The target was a DUF4440 domain-containing protein from Cyanophyceae, possibly a single domain of it.

Target sequence: MKTANILSATSQSTHSTNLAIKGITEPVVLRYFETMNAGEYETTAALFADTGAMYPPFEEAIVGKETIAAYLKAEAKGMRLFPKEGIVRVLENKQAQFLVTGKVQTPLFGVNVSWTFVLSQEQKIISAMIKLLASPQELLKLQNKQLESYTD

Starting minibinder sequence: QSLFKELKKTLEKKVEFAQSKNLSPGDAFTFTVELRRPSTGKKLLFKFFIYRDDDGEFDVYFTESEILQ

Modelled complex:
Amino acid sequence: MKTANILSATSQSTHSTNLAIKGITEPVVLRYFETMNAGEYETTAALFADTGAMYPPFEEAIVGKETIAAYLKAEAKGMRLFPKEGIVRVLENKQAQFLVTGKVQTPLFGVNVSWTFVLSQEQKIISAMIKLLASPQELLKLQNKQLESYTD
Amino acid sequence: QSLFKELKKTLEKKVEFAQSKNLSPGDAFTFTVELRRPSTGKKLLFKFFIYRDDDGEFDVYFTESEILQ
């Protein structure tokens, strides 16, 4: 185990080579992003339960490992996923829900997204829902950050 | 037949258009996309904001959608 060293705390990060999502330690969720970014779509699909579903933005479910793998091979190539942070909660039925936010980069553009994963107690993905983040107001706030000094 | 696939194609075209017009870093524009959801036949109106950052990379932000009859 490599201990965090004081020198790396000043200006350097290992985010680009080691997938770290603030607030998320669940191996299945980390593995989803790692395998997606490696282009290992059969491995990504294997993380899902047999009847697990993926929901691309604005779409109905893509159900089942074989169908999910085919979808990813057809549509996910060239996309790089940069999950940044997330939260976990346990649902009433004891399944774990993970909300992750970050960015998807295509060859032409980036877009801010959220992923919502629901895992079975056996740590299989029951659903993975991908949504585009609607944030013209947040973009305007960021563009006006020098003006934000007196918003309240 | 996929709504997401058609939306992705449209976004790529808009980014390519912005690049061909040499959108300056820091500049942005909004645009609207009308698509039909294959499963329901309903028309959907999407509004996006495309921005070119200081590094010259494009970011696309979803702003809103609505269902038309």

All structures and binding changes were computed, with a structure predictor's interface score standing in for laboratory measurement.

## Variant 1

The binder mutation p.Val33Leu lengthened a strand 1 residue with no steady target contact. The variant ranked lower than the reference (the best design so far, initially the starting one). Leu33 also made no steady contact, leaving the decline unexplained.

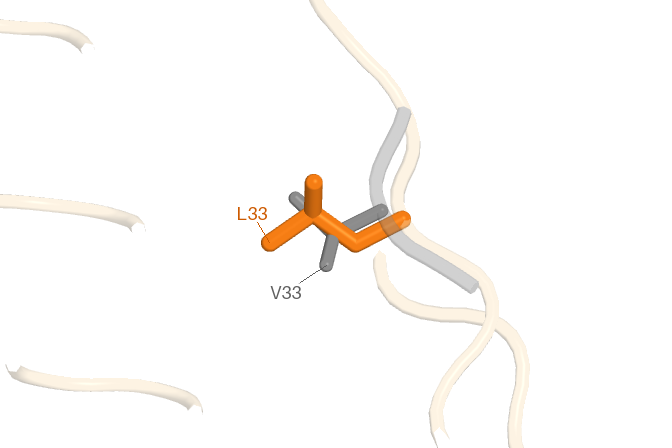
The p.Val33Leu site, with no target residue nearby; close-ups show old side chains in gray, new ones in orange and target residues in blue. The close-ups each come from a single predicted structure, whose polar contacts are dashed; only those that persist from model to model count as bonds in the text.

## Variant 2

This variant combined p.Lys8Phe and p.Asp59Asn. Lys8, in helix 1, had touched target Met79 and hydrogen-bonded to the target Glu75 backbone; Asp59, in strand 3, had formed a salt bridge with target Lys103. The pair was inferior by the score. Phe8 contacted target Met79, Thr106, Phe109 and Val111, while Asn59 hydrogen-bonded to Lys103. Losing the charge pair may have outweighed the added packing.

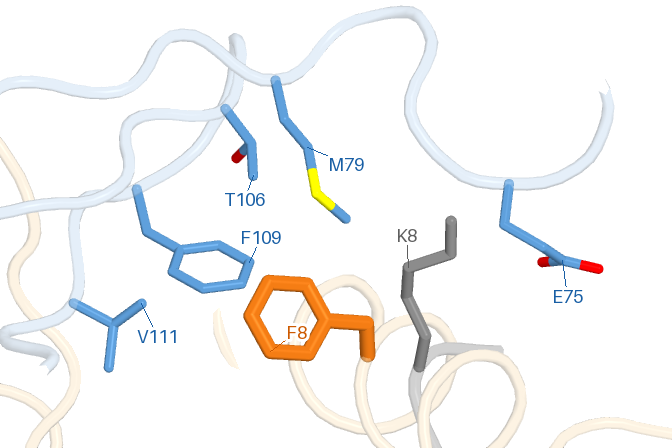
p.Lys8Phe beside target Glu75, Met79, Thr106, Phe109 and Val111.

## Variant 3

The mutations p.Lys5Arg and p.Tyr61Asp replaced a helix 1 lysine resting against target Glu75 and a strand 3 tyrosine grazing target Asn112 and Ser135. The result was a poorer predicted binder. Arg5 formed a salt bridge with Glu75, and Asp61 hydrogen-bonded to Asn112 and the Ser135 backbone, but binder Phe48 left target Leu132. The polar gains may not have repaid the cost of shedding water from charged groups.

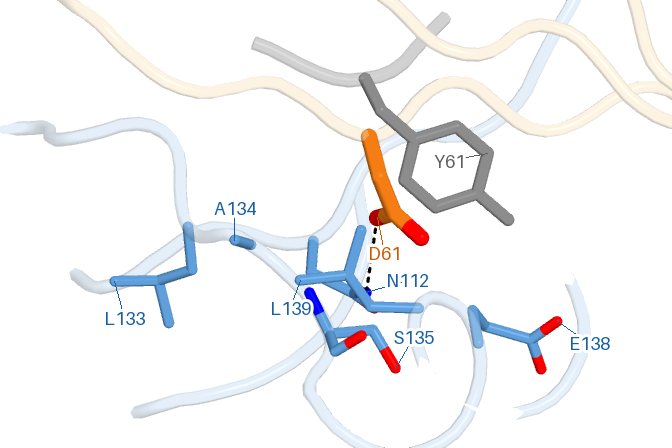
p.Tyr61Asp near target Asn112, Leu133, Ala134 and Ser135.

## Variant 4

In strand 3, p.Phe62Lys replaced a ring lying against target Phe58 and Leu132. The variant ranked far lower. Lys62 only brushed target Ala134 and Ser135, the binder shifted, and its Phe48 lost target Leu132. A charged side chain was probably ill suited to this hydrophobic patch.

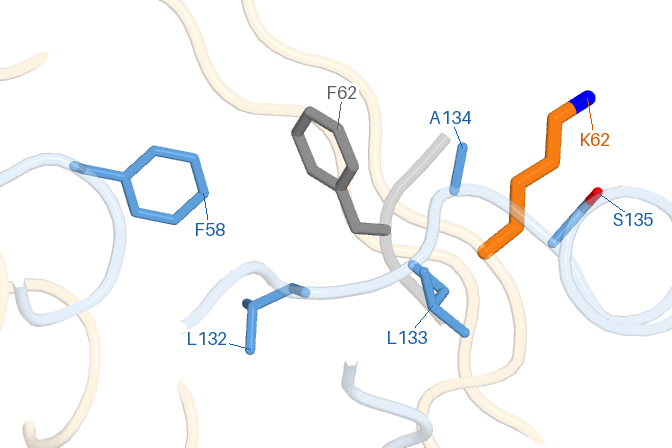
p.Phe62Lys with target Phe58 and Leu132 through Ser135.

## Variant 5

Leu3, in helix 1, had touched target Phe58 and made a backbone hydrogen bond to target Glu59. With p.Leu3Phe, the design was inferior by the score. Phe3 lay against both residues but lacked the hydrogen bond, which the larger ring may have disrupted.

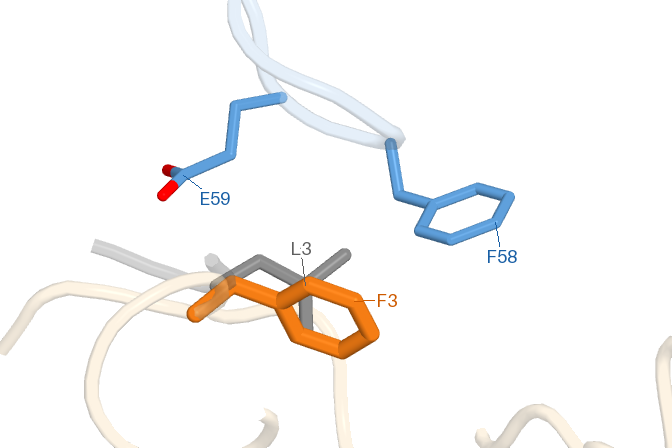
p.Leu3Phe beside target Phe58 and Glu59.

## Variant 6

The loop mutation p.Ser39Asp replaced a serine hydrogen-bonded to target Glu60. It gave a much poorer predicted binder. Asp39 placed a negative charge beside that glutamate, suggesting repulsion. Hydrogen bonds from binder Leu3 to target Glu59 and from binder Arg37 to the target Phe58 backbone also disappeared.

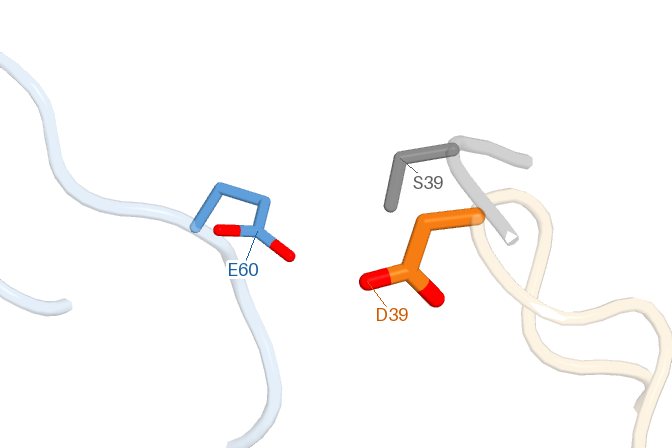
p.Ser39Asp next to target Glu60.

## Variant 7

Helix 1 received p.Lys8Phe and p.Leu11Ala. Lys8 had contacted target Glu75 and Met79, and Leu11 had rested on target Phe109. This variant ranked higher and became the reference.

Phe8 settled against target Met79, Thr106, Phe109, Val111 and Leu132, while Ala11 still touched Phe109. The binder shifted, its Ser2, Lys5 and Tyr61 gaining hydrogen bonds to target Glu75, the Ala74 backbone and Asn112, respectively, while its Ser39 lost target Glu60. The smaller alanine may have let the ring seat more fully in a largely nonpolar pocket, although neither mutation was tested alone.

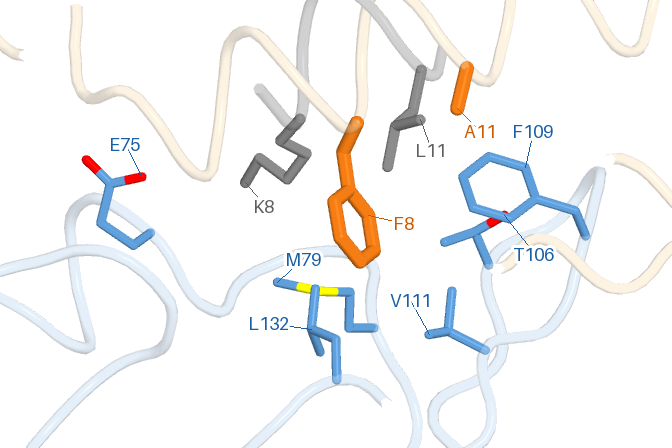
p.Lys8Phe and p.Leu11Ala with target Met79, Thr106, Phe109, Val111 and Leu132.

## Variant 8

The mutations p.Leu7Ala, in helix 1, and p.Phe46Leu, in strand 2, shrank two side chains bearing on target Phe58. Together they made a poorer predicted binder. Both replacements still reached that ring but presumably covered it less well; their separate effects were unresolved.

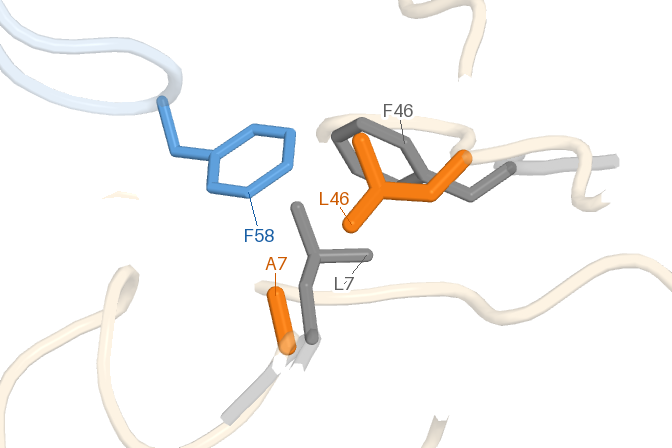
p.Leu7Ala and p.Phe46Leu around target Phe58.

## Variant 9

With p.Phe8Glu, an acid replaced the helix 1 ring contacting target Met79, Thr106, Phe109, Val111 and Leu132. The variant was far inferior by the score. No binding arrangement was predicted with confidence, so new contacts could not be assigned. Exchanging hydrophobic packing for a charge in this pocket was the likely cause.

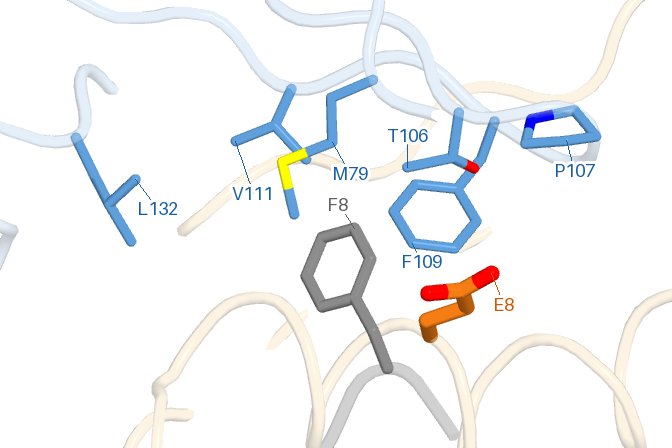
The p.Phe8Glu site with target Met79, Thr106, Phe109, Val111 and Leu132.

## Variant 10

Here p.Ala11Leu accompanied p.Tyr61Asp. Ala11 had touched target Phe109; Tyr61 had hydrogen-bonded to target Asn112 and lain along target Ala134, Ser135 and Pro136. The combination ranked far lower. Leu11 retained Phe109, but Asp61 kept only Asn112 and Ala134. The binder shifted, losing the hydrogen bonds that its Ser2 and Lys5 had gained in variant 7. Crowding at position 11, reduced packing at 61, or both could have been responsible.

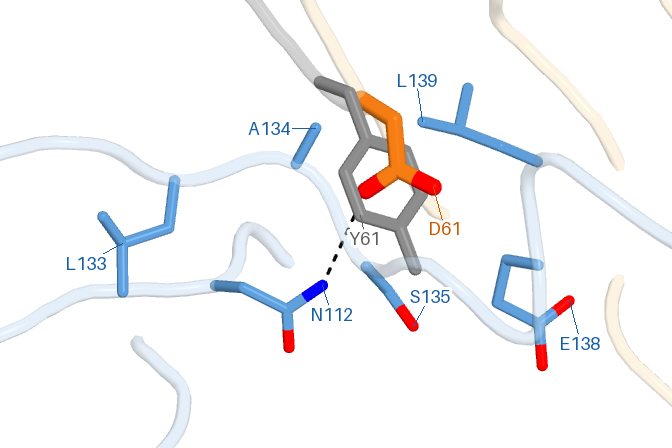
p.Tyr61Asp near target Asn112, Ala134 and Ser135, with the previous binder overlaid on the new pose.

## Variant 11

The mutation p.Ser65Met altered a loop residue lacking steady contact with the target. It proved superior by the score and was carried forward. Met65 made no steady contact either, so the contacts offered no explanation.

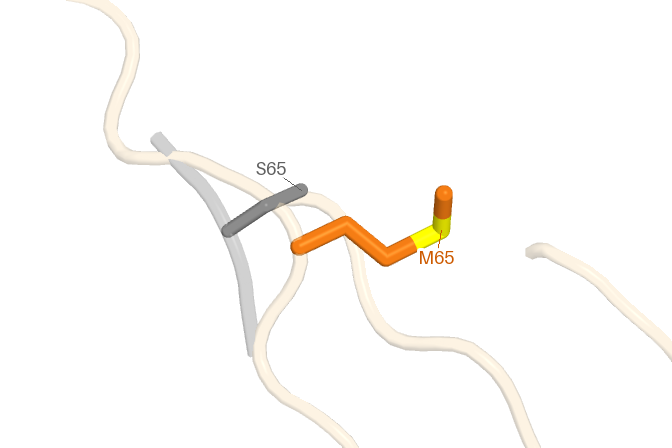
The p.Ser65Met site, with no target residue close enough to draw.

## Variant 12

Strand 3 received p.Phe62Leu and p.Thr63Phe. Phe62 had rested on target Val111 and Leu132, and Thr63 had hydrogen-bonded to the target Ala134 backbone. The variant ranked below the reference. Leu62 contacted target Phe58 and Leu132, while Phe63 reached target Leu139 but lost the hydrogen bond. Binder Tyr61 also left target Pro136, so the bulkier residue at 63 may have disturbed the strand's fit.

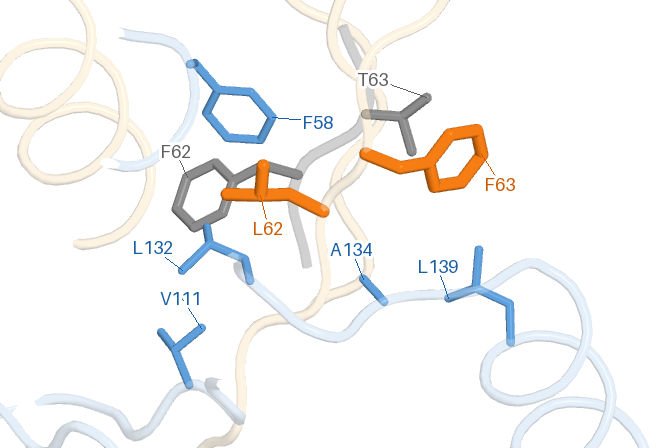
p.Phe62Leu and p.Thr63Phe with target Phe58, Val111, Leu132, Ala134 and Leu139.

## Variant 13

This variant paired p.Ser2Asn with p.Phe62Leu. Ser2, in the N-terminal loop, had hydrogen-bonded to target Glu75, and Phe62 had touched target Val111 and Leu132. A much poorer predicted binder resulted. Leu62 again met target Phe58 and Leu132, but Asn2 only skimmed target Glu59, Tyr71 and Glu75, and binder Lys5 lost its bond to the target Ala74 backbone. The start of helix 1 may thus have lost its anchorage.

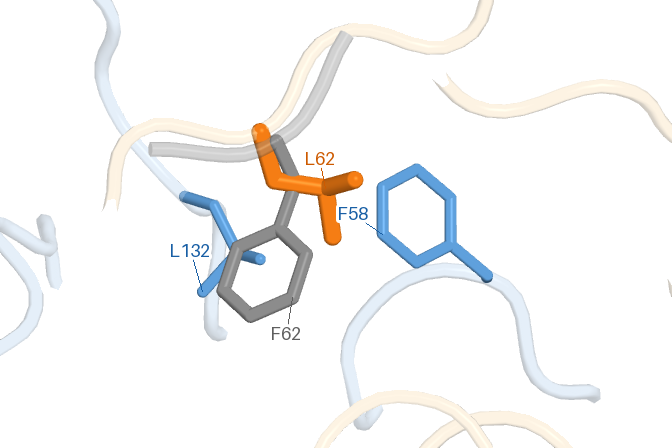
p.Phe62Leu beside target Phe58 and Leu132, with the previous binder overlaid on the new pose.

## Variant 14

Applied alone, p.Tyr61Asp removed a ring that hydrogen-bonded to target Asn112 and spanned target Leu133 through Pro136. The design was inferior by the score. Asp61 preserved the hydrogen bond but packed only against target Ala134. New contacts from binder Phe29, Thr30 and Thr32 to the target's C-terminal tail apparently did not replace the ring's broad coverage.

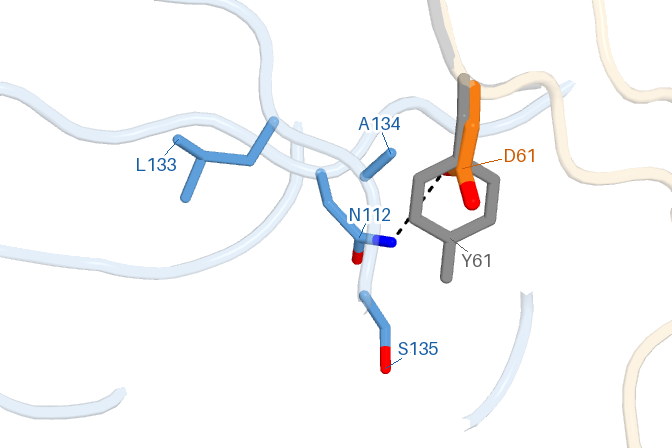
p.Tyr61Asp with target Asn112, Leu133, Ala134 and Ser135, the previous binder overlaid on the new pose.

## Variant 15

The mutation p.Glu64Asp shortened a strand 3 residue in marginal contact with target Phe58. The variant ranked lower. Asp64 had no steady contact, and binder Phe4 and Tyr61 lost target Leu132 and Pro136, respectively. Contacts appeared elsewhere, however, leaving the cause unclear.

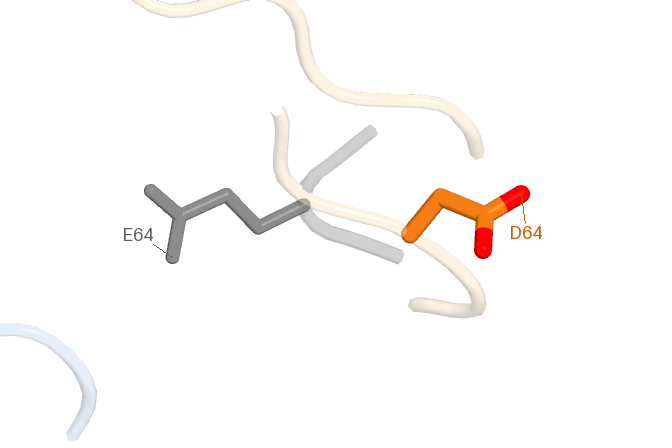
p.Glu64Asp with no target residue nearby, the previous binder overlaid on the new pose.

## Variant 16

On its own, p.Phe62Leu replaced the strand 3 ring touching target Val111 and Leu132. This was a better predicted binder and became the reference. Leu62 nestled against target Phe58 and Leu132 and formed a backbone hydrogen bond with target Leu133, while binder Thr63 packed against target Ala134. A smaller, still hydrophobic side chain may have let the backbones approach more closely. In hindsight, the accompanying mutations probably caused the declines in variants 12 and 13.

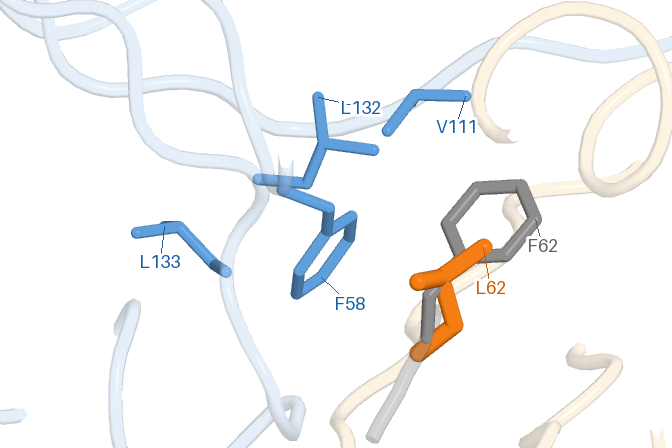
p.Phe62Leu among target Phe58, Val111, Leu132 and Leu133.

## Variant 17

The mutation p.Tyr61Asp was applied to the new reference, where Tyr61 still contacted target Asn112 and Leu133 through Pro136. It ranked far lower. The binder adopted a different pose, with Asp61 forming a salt bridge to target Lys103. The tyrosine had probably helped hold strand 3 in place.

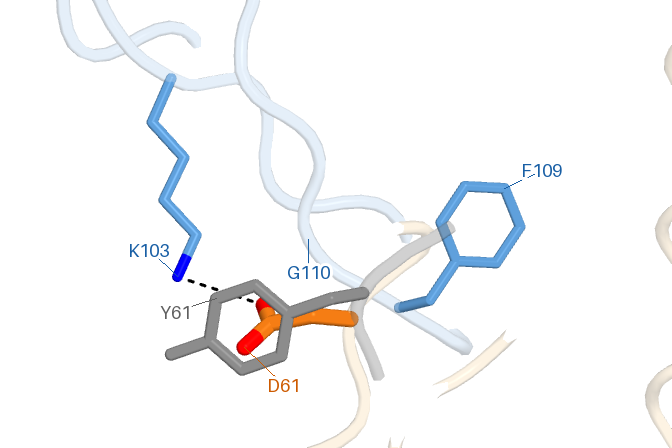
p.Tyr61Asp with target Lys103, Phe109 and Gly110, the previous binder overlaid on the new pose.

## Final design and target preferences

The best design was variant 16, carrying p.Lys8Phe, p.Leu11Ala, p.Phe62Leu and p.Ser65Met. It ranked far higher than the starting design, and its interface was predicted with confidence.

Final sequence: QSLFKELFKTAEKKVEFAQSKNLSPGDAFTFTVELRRPSTGKKLLFKFFIYRDDDGEFDVYLTEMEILQ

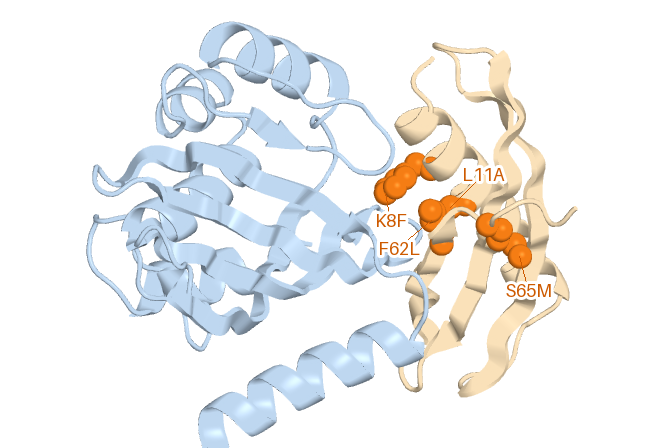
The final complex, with the target in pale blue, the binder in pale orange and side chains differing from the start as orange spheres.

The predictions favored hydrophobic coverage of two target regions. Around target Met79, Phe109 and Val111, they preferred an aromatic residue at binder position 8 together with a small one at 11. Around target Phe58 and Leu132, they preferred leucine over phenylalanine at binder position 62, and retention of the bulky binder Leu7 and Phe46.

Binder strand 3 supplied backbone hydrogen bonds to target Gly110 and Leu133, an acid at 59 facing target Lys103, and a tyrosine at 61 that combined broad packing with a hydrogen bond to target Asn112. Small polar residues appeared to suit binder positions 2 and 63, although these were changed only alongside another mutation. Methionine at 65 was favored for no evident reason.

The predictions disfavored glutamate at binder position 8, lysine at 62, aspartate at 61 and an acid at 39, near target Glu60. New salt bridges or hydrogen bonds did not by themselves ensure better predicted binding, especially when hydrophobic packing was lost.